An aspartate lies among the aromatic side chains on a helical face of fumarase E from Shigella flexneri, and that face was the target of a 121-residue nanobody. Every structure and binding effect described here was computed, and none was measured.

Target sequence: MATLTEDDVLEQLDAQDNLFSFMKTAHSILLQGIRQFLPSLFVDNDEEIVEYAVKPLLAQSGPLDDIDVALRLIYALGKMDKWLYADITHFSQYWHYLNEQDETPGFADDITWDFISNVNSITRNATLYDALKAMKFADFAVWSEARFSGMVKTALTLAVTTTLKELTP

Starting nanobody: QVQLQESGGGLVQPGGSLRLSCAASGFAVILVEMSWVRQAPGEGREWVSSISPPEGTTYYADSVKGRFTIARDNVKNTLYLLMDSLKSDDTAVYYCARDSYDDEGTELAYWGQGTQVTVSS

Here is the predicted structure of the unmutated complex.
């Protein structure tokens, strides 16, 4: 399994030209980040424990292949800050919501705003969040759906890369 | 379009219980702060309870702590208020609303038609 690099993440997310494919890709990237983090929770110096207990827990289709289960375990063990747990949970919840819709929203739609305005890594970045608010509520003369969509995509990309940094030892 | 529809109100004796529901459409309850607000006859609106995204941290007015429980169902896109140990002072029209009630001077952006709860002594 290839190790996630920031360049790979940026390239994968930039390639997505709509919110649905972006959020699907973001979900997959965050899951991979969680999977790369999970081994750090377990004993690694006893070959029998690793082979018979750890590897089966971490296996594809194993009990910790579900991001919600894995995330809860990491948080319950005190290995993740509340804001990080909240942001990953929020991304997962929005992806699952989108996956249940017949017609999906775009980057500039109000429901996407509802999502990003509650992502800690976005709202805590005052420079970024102030710029987003300024464009979201701009007078019609300066407003551009394409420009706002690009700003939202950039903000979401930064949220994903920030999250992955916190998951890297 | 955002819509909120409350239901589950009714007449109940003191000490009784009710479960209020709020069906939401046009947005996802998991993504925003959701609140219950009530209004008794001749009085202003009183905040009752809120649930915040995404962890679902819950907040309660002192007057209802330990008696009321706010909850949400992401699949049904529905907000609930479970009311136990009801008192006559709980008689009011109950509204569900979205957005934070903790903005100073800001009214909630959307709220429903309300459901009447009457606790008769």
């Amino acid at each position: 399994m290839a190790t996630l690099t920031e360049d790979d993440v940026l390239e994968q997310l930039d390639a997505q030209d709509n919110l649905f494919s972006f959020m699907k890709t973001a979900h997959s990237i965050l899951l991979q980040g969680i999977r790369q983090f999970l081994p750090s929770l377990f004993v690694d110096n006893d070959e029998e424990i690793v082979e018979y207990a750890v590897k089966p827990l971490l296996a594809q289709s194993g009990p910790l292949d579900d991001i919600d289960v894995a995330l809860r375990l990491i948080y319950a063990l005190g290995k993740m800050d509340k804001w990080l747990y909240a942001d990953i949970t929020h991304f997962s919840q929005y992806w699952h919501y989108l996956n249940e819709q017949d017609e999906t929203p775009g980057f500039a739609d109000d429901i996407t705003w509802d999502f990003i305005s509650n992502v800690n890594s976005i709202t805590r970045n005052a420079t970024l969040y102030d710029a987003l608010k300024a464009m979201k509520f701009a007078d019609f003369a300066v407003w551009s759906e394409a420009r706002f969509s690009g700003m939202v995509k950039t903000a979401l990309t930064l949220a994903v890369t920030t999250t992955l940094k916190e998951l890297t030892p | 379009q955002v819509q909120l529809q409350e239901s589950g109100g009714g007449l109940v004796q003191p000490g009784g219980s009710l479960r209020l529901s709020c069906a939401a459409s046009g947005f996802a309850v998991i993504l925003v702060e959701m609140s219950w607000v009530r209004q008794a006859p001749g009085e202003g609106r009183e905040w009752v309870s809120s649930i915040s995204p995404p962890e679902g941290t819950t907040y309660y007015a002192d007057s209802v702590k330990g008696r009321f429980t706010i909850a949400r169902d992401n699949v049904k896109n529905t907000l609930y208020l479970l009311m136990d140990s009801l008192k006559s002072d709980d008689t009011a029209v109950y509204y569900c609303a979205r957005d934070s009630y903790d903005d100073e001077g800001t009214e909630l952006a959307y709220w429903g038609q309300g459901t009447q709860v009457t606790v008769s002594s």

Numbering runs sequentially along each chain, with no antibody scheme. That aspartate, target D114, formed a salt bridge with R98 in the binder's CDR3, while CDR1 and CDR2 lay against the helical surface. Each round mutated the incumbent, the best design so far, and was judged against it.

Round 1 combined L31→W, V32→S and E55→Y. In CDR1, L31 had rested against target H90, Y94 and I111, its backbone hydrogen-bonded to N118, and V32 against target D114. E55 in CDR2 had grazed target K82 and A86. Once these mutations were introduced, the predicted interaction weakened greatly. No reliable pose emerged, so no single mutation could be blamed.

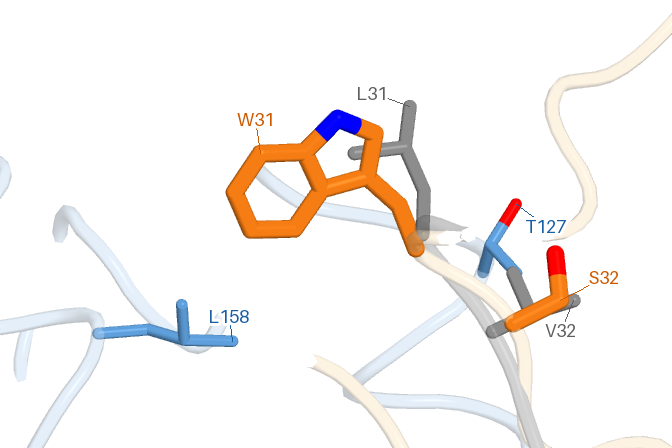
L31→W and V32→S near target T127 and L158, with the old binder overlaid on the new pose, old side chains gray, new ones orange and target residues blue. Each close-up shows one of several predicted models, with close polar atoms joined by dashes; only those that persist from model to model count as bonds in the text.

Round 2 made D103→L at a CDR3 position without steady target contact. Its effect on predicted binding was slightly detrimental. The leucine found no partner either, but the pose shifted: binder P53 met target H90, and binder E55 reached target R72 and Y85. L31 lost its hydrogen bond to target N118, which may have outweighed those gains.

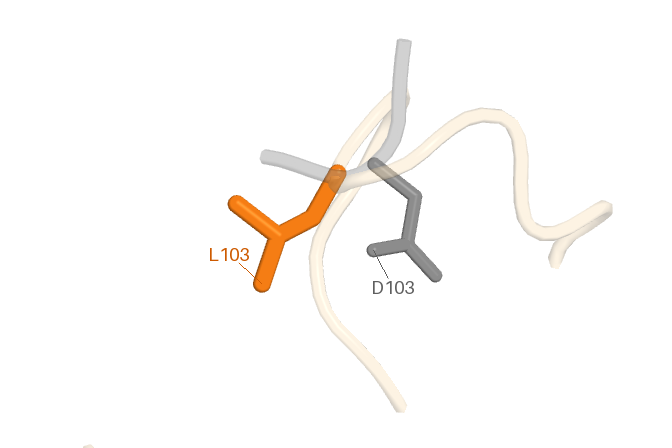
D103→L, with the old binder overlaid on the new pose and no target residue nearby.

Round 3 paired A28→P, where the CDR1 alanine had touched target Y97, with E55→L, at the fringe of target K82 and A86. Predicted affinity worsened. P28 touched target Y97 and I111, and L55 settled against target K82, Y85, A86 and T89. Despite other gains nearby, binder L31 lost target I111 and the N118 hydrogen bond, perhaps because proline constrained the loop.

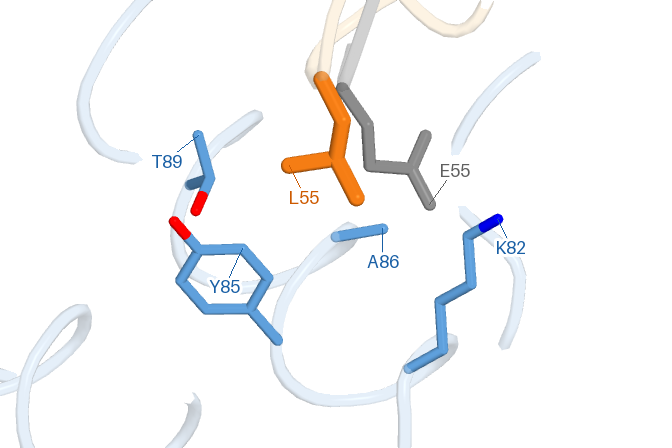
E55→L with target K82, Y85, A86 and T89.

Round 4 tried I30→F in CDR1, where isoleucine had leaned on target Q93. In this binder, it was a neutral change for predicted binding. The ring added target Y94 and Y97, and binder E55 formed a salt bridge with target K82, but binder P53 left target N118. Gains and losses plausibly cancelled, and the start remained the incumbent.

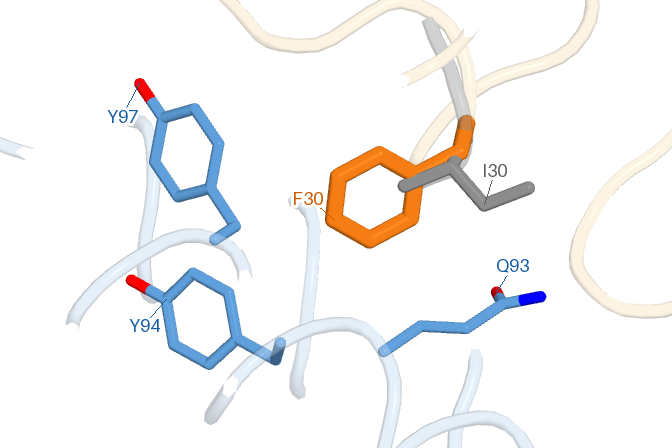
I30→F with target Q93, Y94 and Y97.

Round 5 brought A28→W, beside target Y97, together with V32→S and R98→H, which replaced residues contacting target D114. With these in place, the modelled interaction weakened sharply, and the pose became uncertain. Losing the salt bridge was one possible cause, since histidine is shorter than arginine and mostly uncharged.

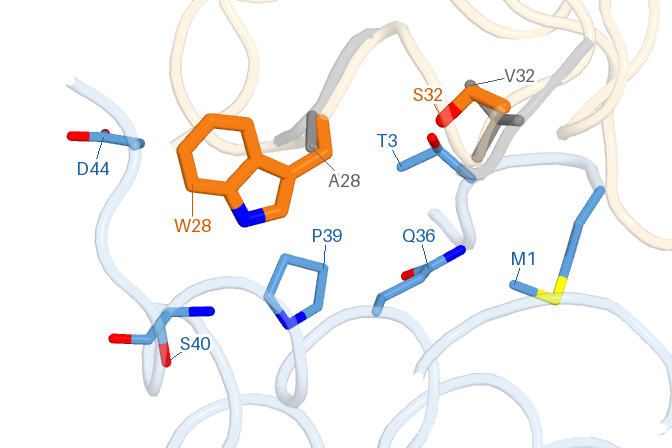
A28→W and V32→S near target Q36, P39, S40 and D44, with the old binder overlaid on the new pose.

Round 6 made F27→W, L31→Y and P53→N. F27 in CDR1 had skimmed target I111 and D114, L31 had nestled among target H90, Y94 and I111, and P53 in CDR2 had touched target N118. The effect on computed binding was severely detrimental. The model gave no trustworthy placement, though two enlarged side chains might have crowded CDR1.

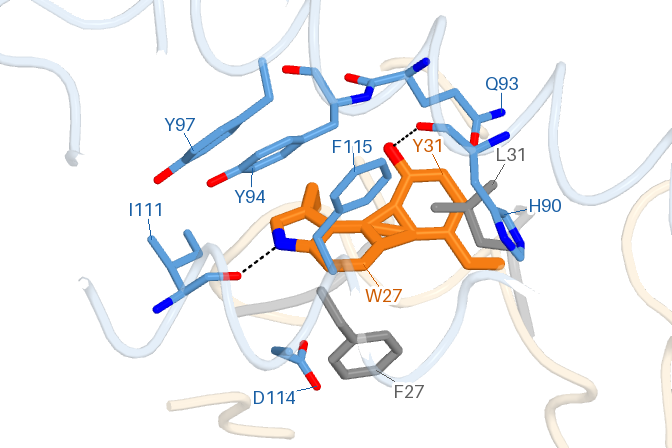
L31→Y and F27→W near target H90, Y94, I111 and D114, with the old binder overlaid on the new pose.

Round 7 joined E55→L and D103→L. The glutamate had only brushed target K82 and A86, and the aspartate had no lasting partner. Predicted affinity improved, and this became the incumbent. L55 lay against target K82, Y85, A86 and T89, while L103 stayed free. Since D103→L alone had been slightly harmful, the gain pointed to L55, whose nonpolar side chain probably suited the ring, methyl groups and lysine stem there. That also implicated A28→P in round 3.

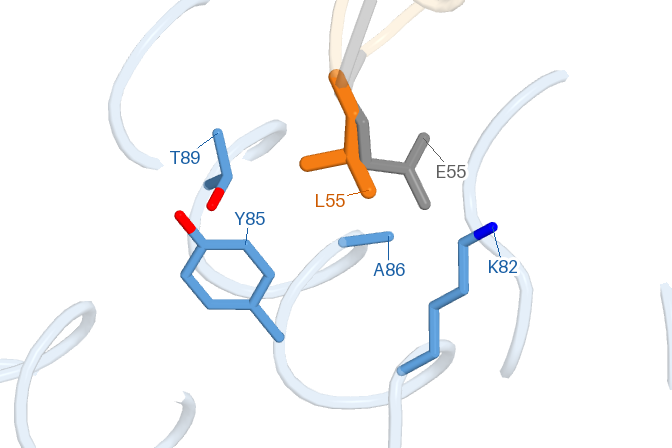
E55→L beside target K82, Y85, A86 and T89.

Round 8 combined V32→L and R98→H, both at target D114, with P54→M in CDR2. In the incumbent, that proline sat against target A86 and H90, its backbone hydrogen-bonded to Q93. The trio was a major setback for predicted binding. No dependable pose remained, and disturbing either patch could have been responsible.

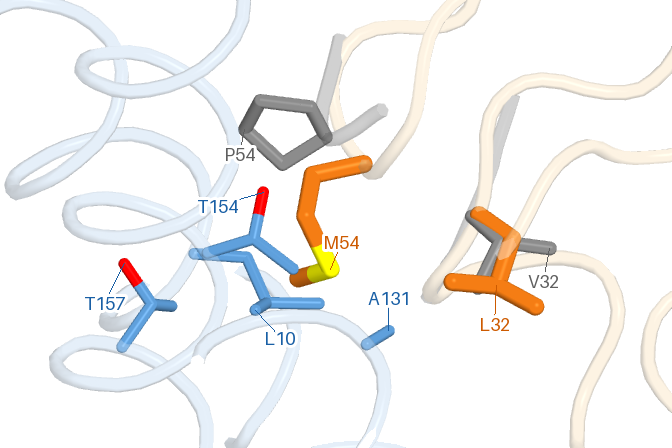
P54→M and V32→L near target L10, A131, T154 and T157, with the old binder overlaid on the new pose.

Round 9 made D99→T, at a CDR3 residue with no stable target contact. Once it was introduced, the predicted interaction persisted essentially unaltered, and the mutation was not kept. T99 also lacked a partner. Binder D102 and L103 gained contact with target F137 and A134, respectively, apparently to little effect.

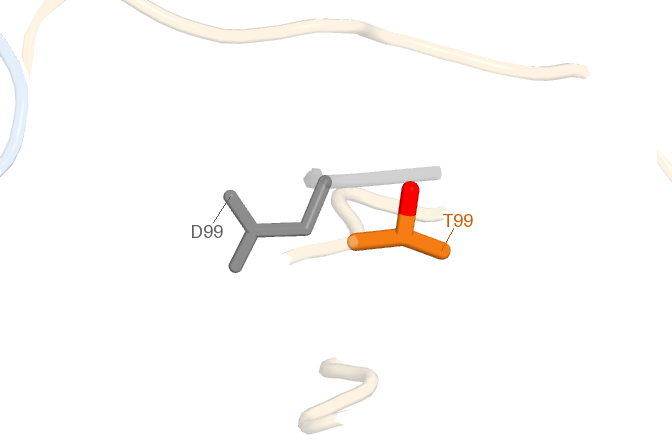
D99→T, with no target residue close enough to draw.

Round 10 tested L31→H. The leucine now lay among target Y94, I111 and F115, still hydrogen-bonded through its backbone to N118. The effect on predicted binding was strongly detrimental, and the binder could not be placed with confidence. This lone mutation isolated position 31, suggesting that a polar ring was a poor substitute for leucine in that hydrophobic patch.

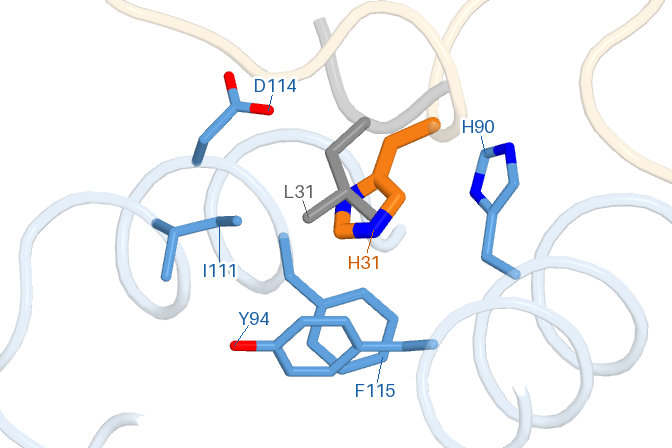
L31→H with target H90, Y94, I111, D114 and F115.

Round 11 made I30→L beside target Q93, L31→S at the hydrophobic patch, and P54→K at target A86 and H90. Computed affinity worsened greatly, with no credible pose. Serine probably left the patch unfilled, although the other mutations could also have contributed.

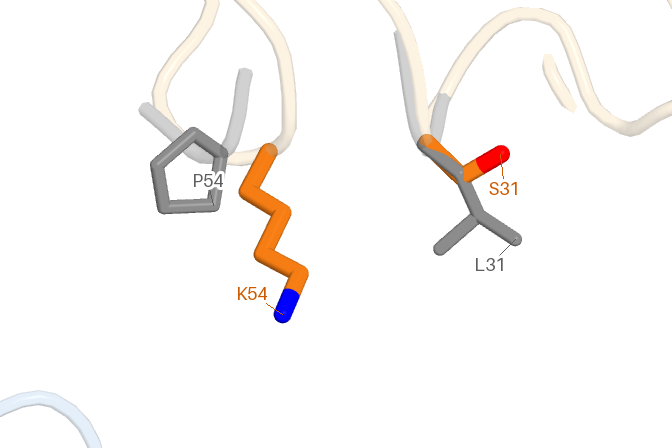
L31→S and P54→K, with the old binder overlaid on the new pose and no target residue nearby.

Round 12 combined I30→Y, V32→H and P54→M. I30 had touched target Q93, V32 target D114, and P54 target A86, H90 and Q93. Introduced together, they were a large setback for modelled binding. The pose was unresolved, though three larger side chains may have been too much for a close-fitting surface.

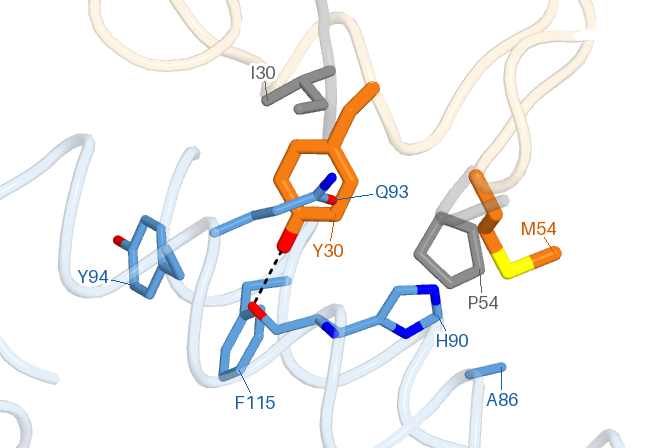
P54→M and I30→Y with target A86, H90, Q93, Y94 and F115.

Round 13 made I30→F, L31→D and P54→T, replacing the residues on target Q93, the hydrophobic patch and the A86 and H90 surface. Once they were introduced, the predicted interaction weakened drastically, leaving no reliable contacts to read. I30→F alone had been tolerated, so suspicion fell on a charge facing nonpolar residues, the lost proline, or both.

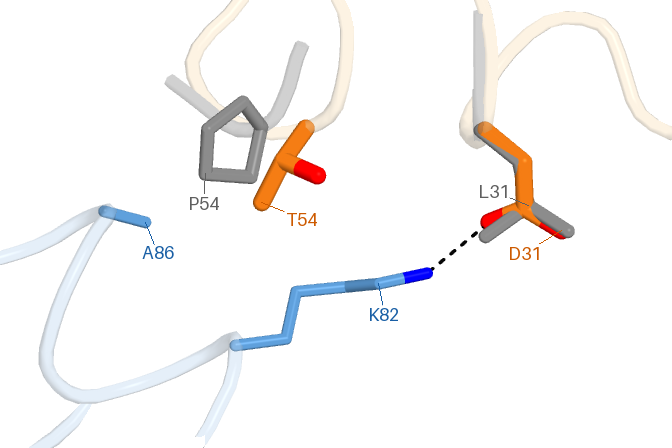
L31→D and P54→T near target K82 and A86, with the old binder overlaid on the new pose.

Round 14 paired A28→M, at target Y97, with P54→T, at target A86, H90 and Q93. The effect on expected binding was highly detrimental, and the placement was uncertain. Proline's rigid ring may have held CDR2 in shape, but methionine's bulk could equally have mattered.

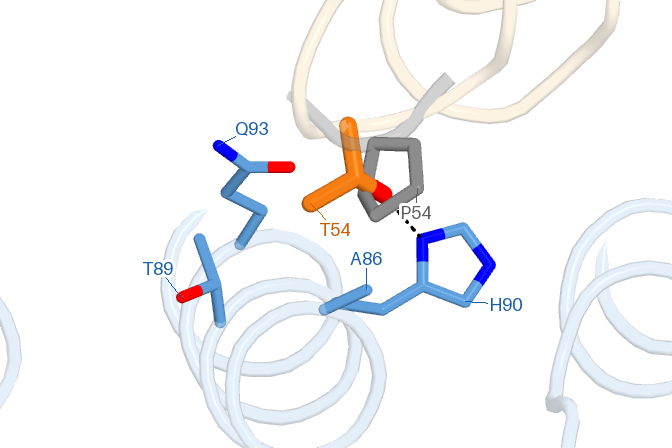
P54→T with target A86, T89, H90 and Q93.

Round 15 made Y101→A, trimming a CDR3 tyrosine that had no persistent target contact. Predicted affinity improved slightly, and the variant became the incumbent. The alanine made no steady contact either, so the contacts did not explain the gain.

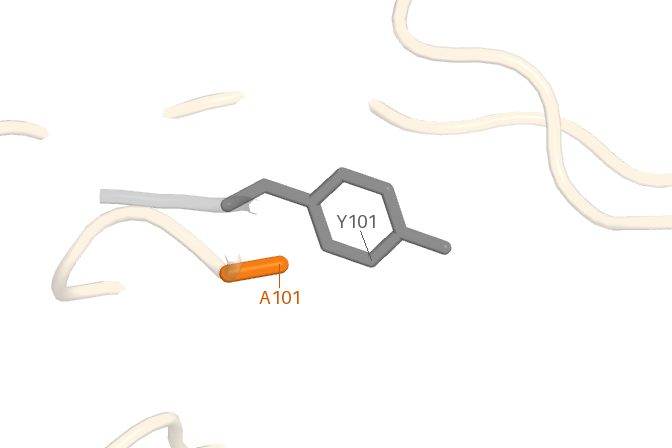
Y101→A, with no target residue close enough to draw.

Round 16 combined I30→F, at target Q93, with T57→D in CDR2 and D102→T in CDR3, where neither old residue had a steady partner. Together they were a large improvement for predicted binding and were kept. F30 touched target Q93 and Y97, D57 formed a salt bridge with target K82, and T102 grazed target K133 and F137. Elsewhere, L31 reached target D114, A101 met target W113, and the L103 backbone hydrogen-bonded to target K133. Charge pairing, aromatic packing and a closer CDR3 may all have helped, but no mutation could take sole credit.

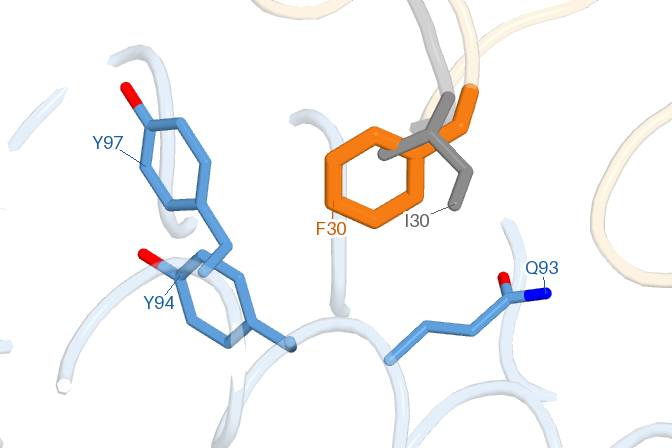
I30→F with target Q93, Y94 and Y97.

The round 16 design was the best overall, with predicted binding far better than the start and a confidently modelled interface. It carried I30→F, E55→L, T57→D, Y101→A, D102→T and D103→L.

Final nanobody: QVQLQESGGGLVQPGGSLRLSCAASGFAVFLVEMSWVRQAPGEGREWVSSISPPLGDTYYADSVKGRFTIARDNVKNTLYLLMDSLKSDDTAVYYCARDSATLEGTELAYWGQGTQVTVSS

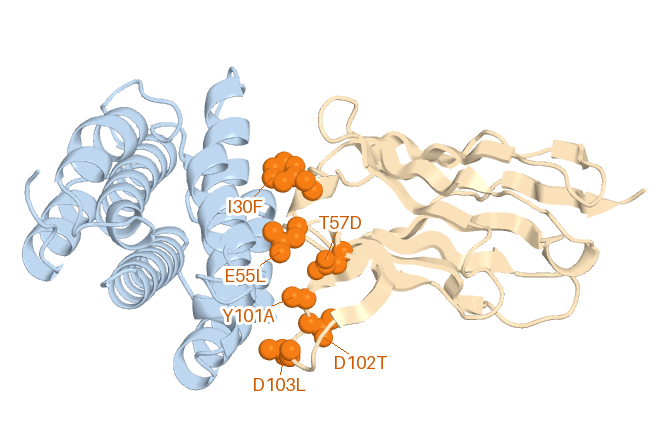
The whole final complex, with the target pale blue, the binder pale orange and side chains that differ from the start as orange spheres.

Against this target, the predictions favored leucine at binder position 31, set among target Y94, I111 and F115 with its backbone bonded to N118, and another leucine at 55, against the target helix running from K82 to T89. The best design also retained small A28 at target Y97, P53 at target N118, P54 at target A86 and H90, and V32 and R98 at target D114, although those positions were only ever mutated in combinations. An aromatic ring at 30, an acid at 57 facing target K82 and threonine at 102 were favored as a set, and alanine was slightly preferred to tyrosine at 101.

The predictions disfavored histidine at 31, along with every combination that put an aromatic, small polar or charged residue there, or that replaced A28, V32, P53, P54 or R98. They favored leaving that core intact and adding nonpolar packing and complementary charge around its rim.